Scientist: An aspartate sits in a loop beside the helices of this site, on a carph-isopro domain-containing protein from Hyphomicrobiales.

The target is: MDTVSDIFDALNGPAAIARALDVKPSTASEMKRRGAIPGEYWAQLVEHARSVGCEEISYELIARIHAKAKGRLPPSMMAEEMSA

The starting nanobody is: DVQLVESGGGLVQAGGSLRVSCAASGRTSDLSAMGWFRQAPGKEREFVAAIILDIGNTYYADSVKGRFTISRDSAKNTVYLQMNSLKPEDTAVYYCAAREPGSGGPLSNLNGYQYWGQGTQVTVSS

The predicted pose of the binder on its target:
């Protein structure tokens, strides 16, 4: 499982995720389209995944997927993180 | 058009348990989620727990996870917060809140809730 779209497929699509996050369907569809779930929703997403038996969707998995997408961070931001 | 009434607060010793209730009345069919927030003196109101009414999914603040349980009686439009292993830092006014779908961000964001109860005091003595 490597993308936000894979998360959506595993959790039965945007409509199901919209209900689990208590957001409008258009909001969930936009998350899928952009390949990014705002971090404020990760707790709800992980709890929903657990409730439907999809325990591979963890904070670590979600963070890894989003870190891949952020691999294009500006060098100054990457350098600051590495020096801390 | 939605009224929330809390009950069940009180004084309890550390390590004890207490159950608070929130009865919703009025246009309750428009509600998508209900939850509990709390406010200790001198602190901001903070998220405790929420439940999505149609699917039953529950969510908890890290500080209460494993100790508190939110549940509902959908036939009566009542939600409950069972609080176990209480600590003095759980002392607060506990507010019931409810929201309609889709407008407020995550369930932990107090600004997403349109309806609020009066609050019930929970005091945990050491």
């Amino acid at each position: 499982m490597d993308t936000v779209s894979d998360i959506f497929d595993a959790l039965n699509g945007p409509a199901a995720i919209a209900r689990a996050l208590d957001v409008k369907p258009s909001t969930a569809s936009e998350m899928k389209r952009r390949g990014a779930i705002p971090g404020e929703y990760w707790a709800q997403l992980v709890e929903h995944a657990r409730s439907v038996g999809c325990e591979e969707i963890s904070y670590e998995l979600i963070a890894r997927i989003h870190a891949k997408a952020k691999g294009r961070l500006p060098p100054s931001m990457m350098a600051e993180e590495m020096s801390a | 058009d939605v009224q929330l009434v809390e009950s069940g607060g009180g004084l309890v010793q550390a390590g004890g348990s207490l159950r608070v209730s929130c009865a919703a009345s009025g246009r309750t069919s428009d509600l998508s989620a209900m939850g509990w927030f709390r406010q200790a003196p001198g602190k901001e109101r903070e998220f405790v727990a929420a439940i999505i009414l149609d699917i039953g999914n529950t969510y908890y603040a890290d500080s209460v996870k494993g100790r508190f349980t939110i549940s509902r009686d959908s036939a009566k439009n009542t939600v409950y917060l069972q609080m176990n292993s209480l600590k003095p830092e759980d002392t607060a006014v506990y507010y019931c809140a409810a929201r309609e779908p889709g407008s407020g961000g995550p369930l932990s964001n107090l600004n997403g809730y349109q309806y609020w109860g009066q609050g019930t005091q929970v005091t945990v003595s050491s």

How do they meet?

Colleague: All structures and outcomes here are computed, so experiments might show otherwise. With each chain numbered sequentially, that aspartate is target Asp22. Binder Ser32 hydrogen-bonds to it, Arg99 forms a salt bridge, and Leu107 rests against it. Elsewhere, binder Ile52, Ile55 and Asn57 meet target Ala20, Arg19 and His48, respectively.

Scientist: Does S108Y favour or disfavour binding?

Colleague: It favours predicted binding and becomes the baseline. In CDR3, Ser108 has no stable contact, while tyrosine grazes target Glu40. Framework Lys65 loses its salt bridge to target Glu47, so the contacts hardly explain the gain.

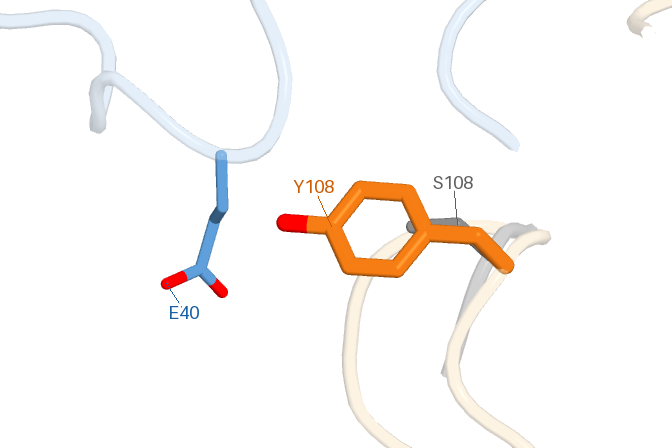
S108Y beside target Glu40, with the old side chain gray, the new one orange and the target blue. In every panel, a dashed line is a polar contact in that particular model; the text follows the consensus of the predictions, so the two can differ.

Scientist: Does I55N+Y59L+R99L improve affinity?

Colleague: No, predicted affinity drops sharply, with no reliable pose. In the baseline's CDR2, Ile55 lies against target Arg19, and Tyr59 against target Gln44 and Glu47. Leucine also cannot replace CDR3 Arg99's charge pairing with target Asp22. Any of the three could be responsible.

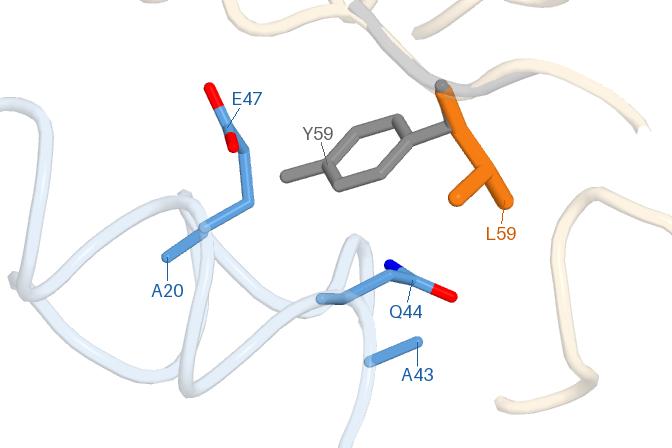
Y59L overlaid on the earlier pose, with target Ala20, Ala43, Gln44 and Glu47.

Scientist: Is A33S+E100T+Q114L a better binder than the baseline?

Colleague: Yes, it is predicted to be better, and all three mutations carry forward. In CDR1, Ala33 only brushes target Asp22, whereas serine hydrogen-bonds to it. In CDR3, Thr100 gains a light touch on that aspartate, and position 114 stays uninvolved. Adding a hydroxyl and removing a negative charge may both suit an acidic partner, but neither is isolated.

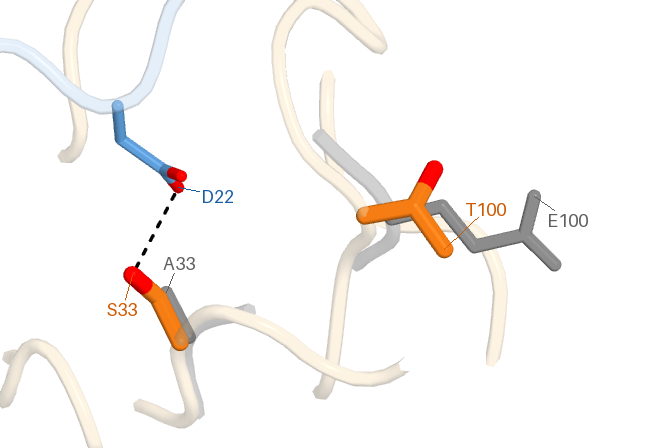
A33S+E100T beside target Asp22.

Scientist: Good or bad for binding: Y108F?

Colleague: Neither, as modelled, so Tyr108 stays. Both rings skim target Glu40, suggesting that the hydroxyl adds little.

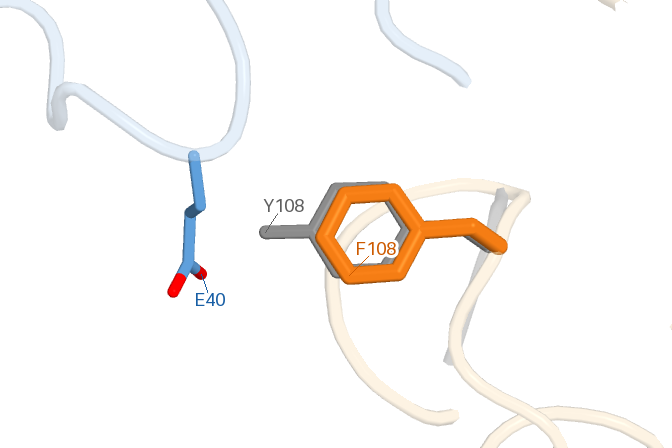
Y108F beside target Glu40.

Scientist: Does L31I favour or disfavour binding?

Colleague: It is predicted to do neither, and Leu31 stays. Neither isomer makes a lasting target contact from this CDR1 position.

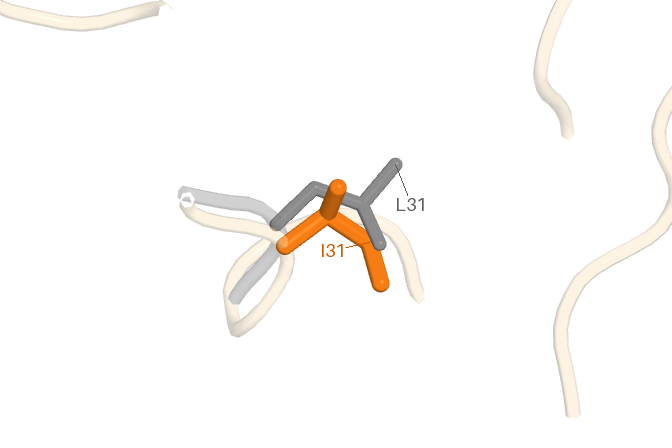
L31I, with no target residue near enough to draw.

Scientist: Does affinity improve with S32K?

Colleague: No, computed affinity falls steeply. CDR1 Ser32 hydrogen-bonds to target Asp22, while the lysine design cannot be placed with confidence. Lysine's charge complements aspartate, but its long chain may not fit where serine does.

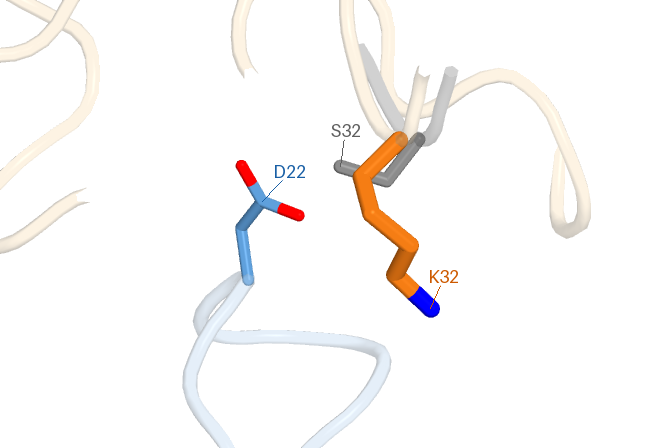
S32K beside target Asp22.

Scientist: Is the L107E design a better binder?

Colleague: No, it is predicted to be far poorer, without a dependable pose. CDR3 Leu107 nestles against target Asp22 and Gln44, and its backbone hydrogen-bonds to the latter. Glutamate probably disrupts that packing and repels the aspartate.

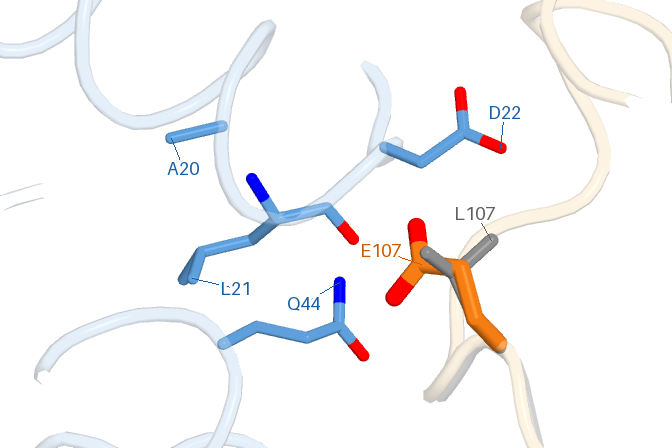
L107E overlaid on the earlier pose, with target Ala20, Leu21, Asp22 and Gln44.

Scientist: Is S33R+R99K+L107Y good or bad for binding?

Colleague: Very bad, in the prediction, and the pose is uncertain. All three original residues contact target Asp22. Arginine and tyrosine may crowd it, while lysine keeps Arg99's charge but offers fewer hydrogen-bond donors. Their effects cannot be separated.

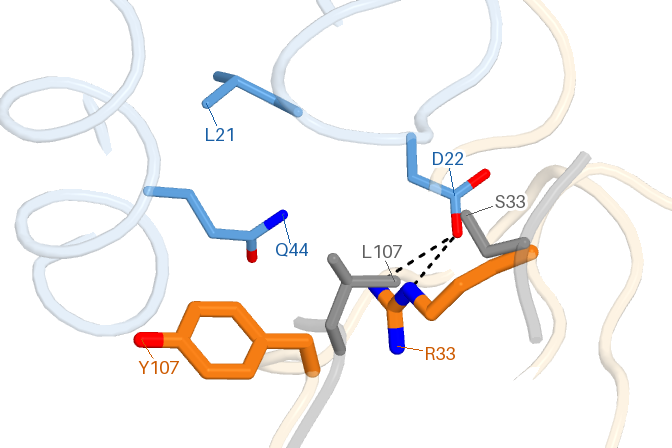
L107Y+S33R with target Leu21, Asp22 and Gln44.

Scientist: Does P106V favour binding or disfavour it?

Colleague: It strongly disfavours modelled binding. At this CDR3 position, both residues sit against target Glu40 and Tyr41, so the contacts offer no explanation. Proline's ring restricts the backbone and may hold the loop in a useful shape.

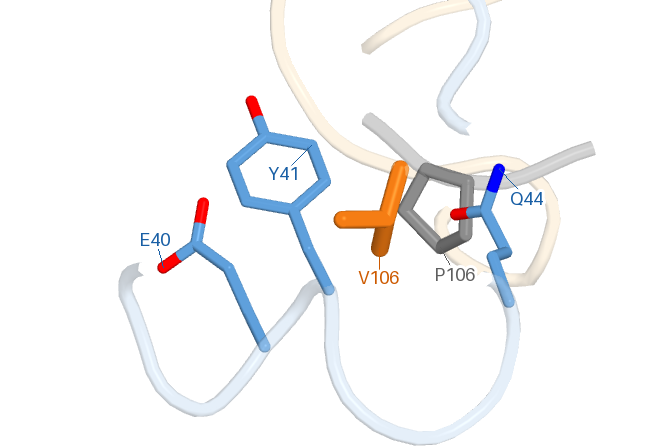
P106V with target Glu40, Tyr41 and Gln44.

Scientist: Would T100G+L107I+Y108V raise affinity?

Colleague: No, expected affinity drops a long way. Ile107 keeps leucine's contacts with target Gln44 but no longer presses on target Asp22. Gly100 and Val108 lose the light touches on target Asp22 and Glu40, respectively. Binder Ile52 gains contact with the aspartate, apparently without compensating.

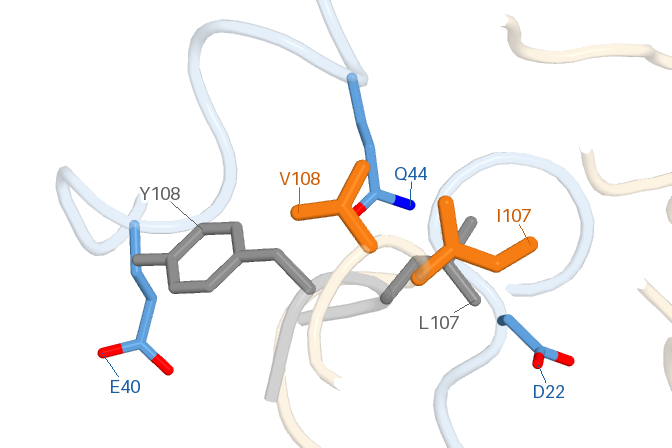
L107I+Y108V with target Asp22, Glu40 and Gln44.

Scientist: Does S32A make a better binder than the baseline?

Colleague: No, a much poorer one is predicted. Alanine still grazes target Asp22 but lacks serine's hydrogen bond. Since only the hydroxyl is removed, that bond probably matters greatly.

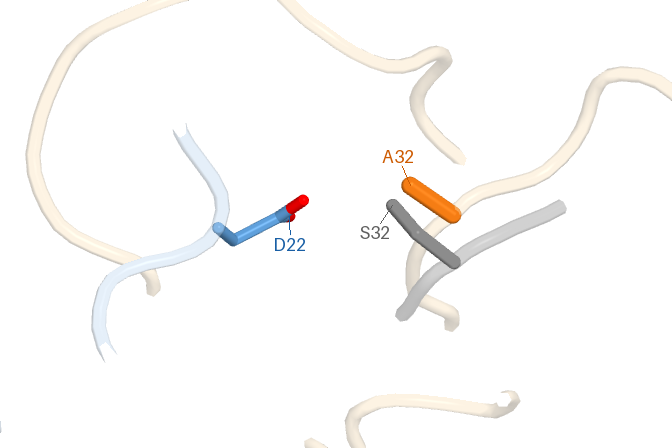
S32A beside target Asp22.

Scientist: Good or bad for binding: S33A+N57W+Y108F?

Colleague: Very bad, as computed, and the nanobody shifts. Ser33 and CDR2 Asn57 give up hydrogen bonds to target Asp22 and His48, and binder Ile52 leaves target Ala20. Trp57 instead lies against target Ala63, His66, Ala67, Leu73 and Pro74, while Phe108 meets target Met82 and Ala84. Y108F alone is neutral, which points toward the lost serine hydroxyl or the bulky tryptophan.

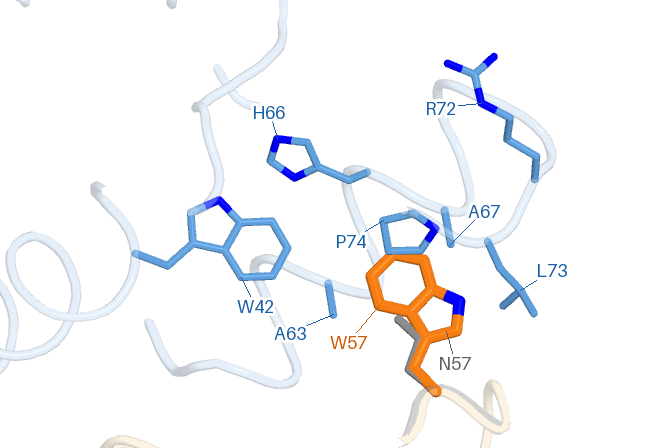
N57W with the old binder overlaid on the new pose, near target Ala63, His66, Ala67, Leu73 and Pro74.

Scientist: Does I52T+Y59G+G102R favour or disfavour binding?

Colleague: It heavily disfavours predicted binding, leaving no trustworthy pose. Threonine offers target Ala20 less nonpolar surface than Ile52, and glycine removes the ring lying on target Gln44 and Glu47. CDR3 Gly102 shares a backbone hydrogen bond with target Asp22, a close approach that arginine might obstruct. Each could contribute.

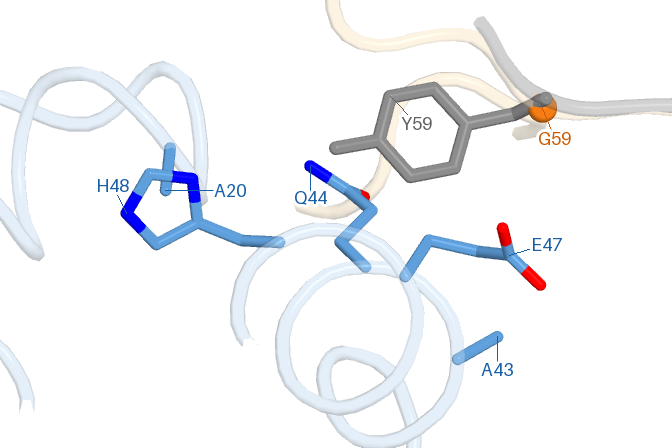
Y59G overlaid on the earlier pose, with target Ala20, Ala43, Gln44, Glu47 and His48.

Scientist: Does Y108W improve affinity?

Colleague: No, predicted affinity is steady, so tyrosine remains. Tryptophan likewise just reaches target Glu40, and its larger ring seems to find nothing extra.

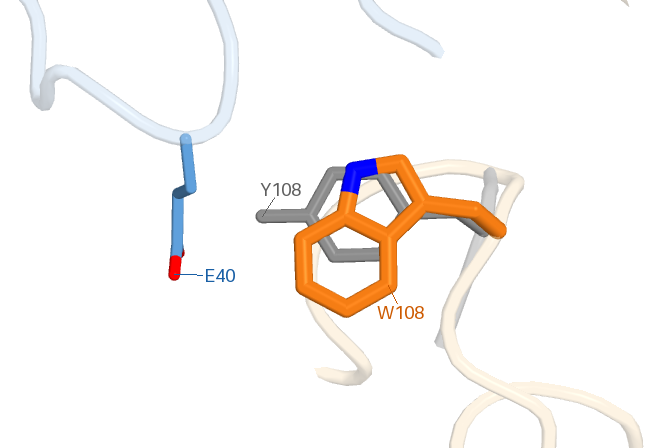
Y108W beside target Glu40.

Scientist: Is I55V+R99Y+T100Y a better binder?

Colleague: No, it is modelled as far poorer, with no clear placement. Valine shortens the side chain meeting target Arg19. Tyr99 cannot make arginine's salt bridge to target Asp22, and Tyr100 adds bulk where threonine brushes that residue. The lost charge is a plausible cause, though not isolated.

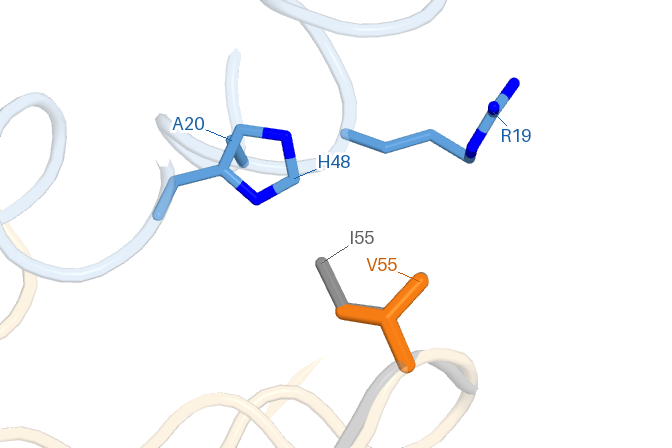
I55V overlaid on the earlier pose, with target Arg19, Ala20 and His48.

Scientist: Is L107K good or bad for binding?

Colleague: Very bad, by prediction, and no convincing pose emerges. Either charge now fails here, suggesting that leucine's nonpolar fit against target Asp22 and Gln44 matters more than charge pairing.

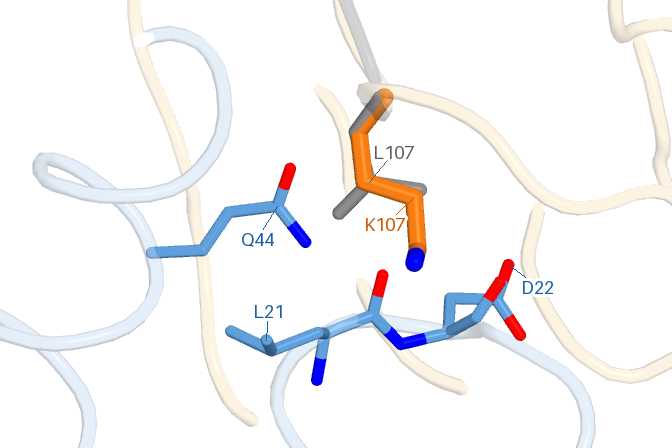
L107K overlaid on the earlier pose, with target Leu21, Asp22 and Gln44.

Scientist: Is binding favoured or disfavoured by Y59H+G105N+L107F?

Colleague: It is strongly disfavoured in the model, with the pose unresolved. Histidine offers target Gln44 and Glu47 a smaller ring. Asparagine adds a side chain where CDR3 Gly105 skims target Glu40 and Tyr41, and phenylalanine may overfill Leu107's space. No single mutation can be blamed.

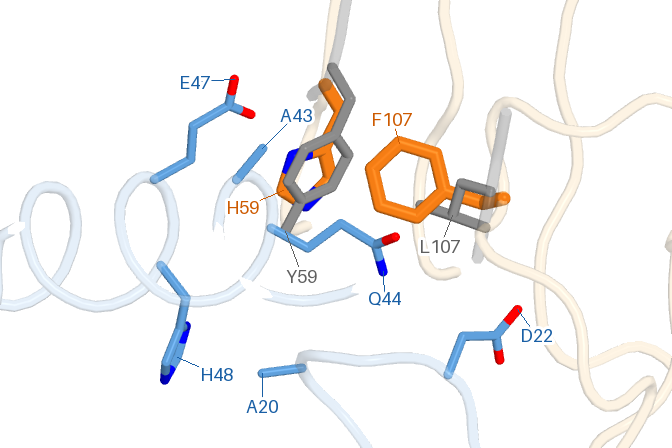
Y59H+L107F with target Ala20, Asp22, Ala43, Gln44, Glu47 and His48.

Scientist: Does P101A+G102E+P106Q improve affinity?

Colleague: No, computed affinity falls greatly, without a credible pose. Binder Pro101 ordinarily brushes target Asp22, Val23 and Lys24, while Pro106 rests on target Glu40 and Tyr41. Replacing both may loosen CDR3, and Glu102 brings negative charge to where glycine bonds with the aspartate's backbone.

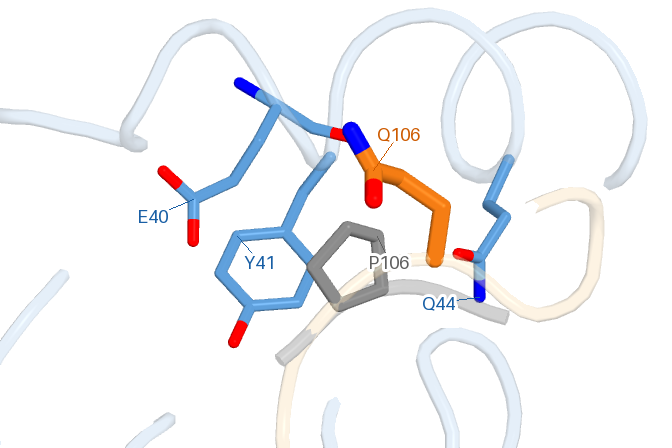
P106Q with target Glu40, Tyr41 and Gln44.

Scientist: Which design is best overall?

Colleague: The one carrying A33S+E100T+S108Y+Q114L. It is predicted to bind far better than the start, with moderate confidence in its interface.

Its sequence is: DVQLVESGGGLVQAGGSLRVSCAASGRTSDLSSMGWFRQAPGKEREFVAAIILDIGNTYYADSVKGRFTISRDSAKNTVYLQMNSLKPEDTAVYYCAARTPGSGGPLYNLNGYLYWGQGTQVTVSS

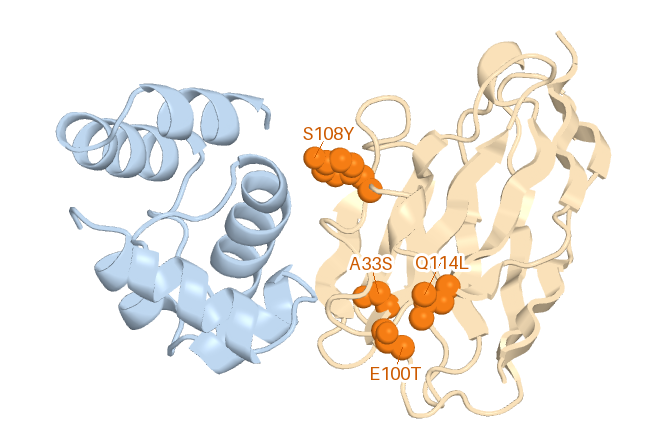
The final complex, with the target pale blue, the binder pale orange and side chains that differ from the start as orange spheres.

Scientist: What does this target want from a binder?

Colleague: The predictions favour surrounding target Asp22 with small hydroxyl side chains at binder positions 32 and 33, arginine at 99, and the backbone of Gly102. They favour leucine at 107 against target Asp22 and Gln44, proline at 106 against target Glu40 and Tyr41, and an aromatic residue at 108, where tyrosine, phenylalanine and tryptophan fare alike.

In CDR2, they support keeping the packing of Ile52, Ile55 and Tyr59 and the hydrogen bond from Asn57. That evidence comes only from combined mutations, as it does for positions 33, 99 and 102. The clearest things to avoid are a charge at 107, trading away Pro106, and replacing Ser32 with a side chain that is long or cannot hydrogen-bond.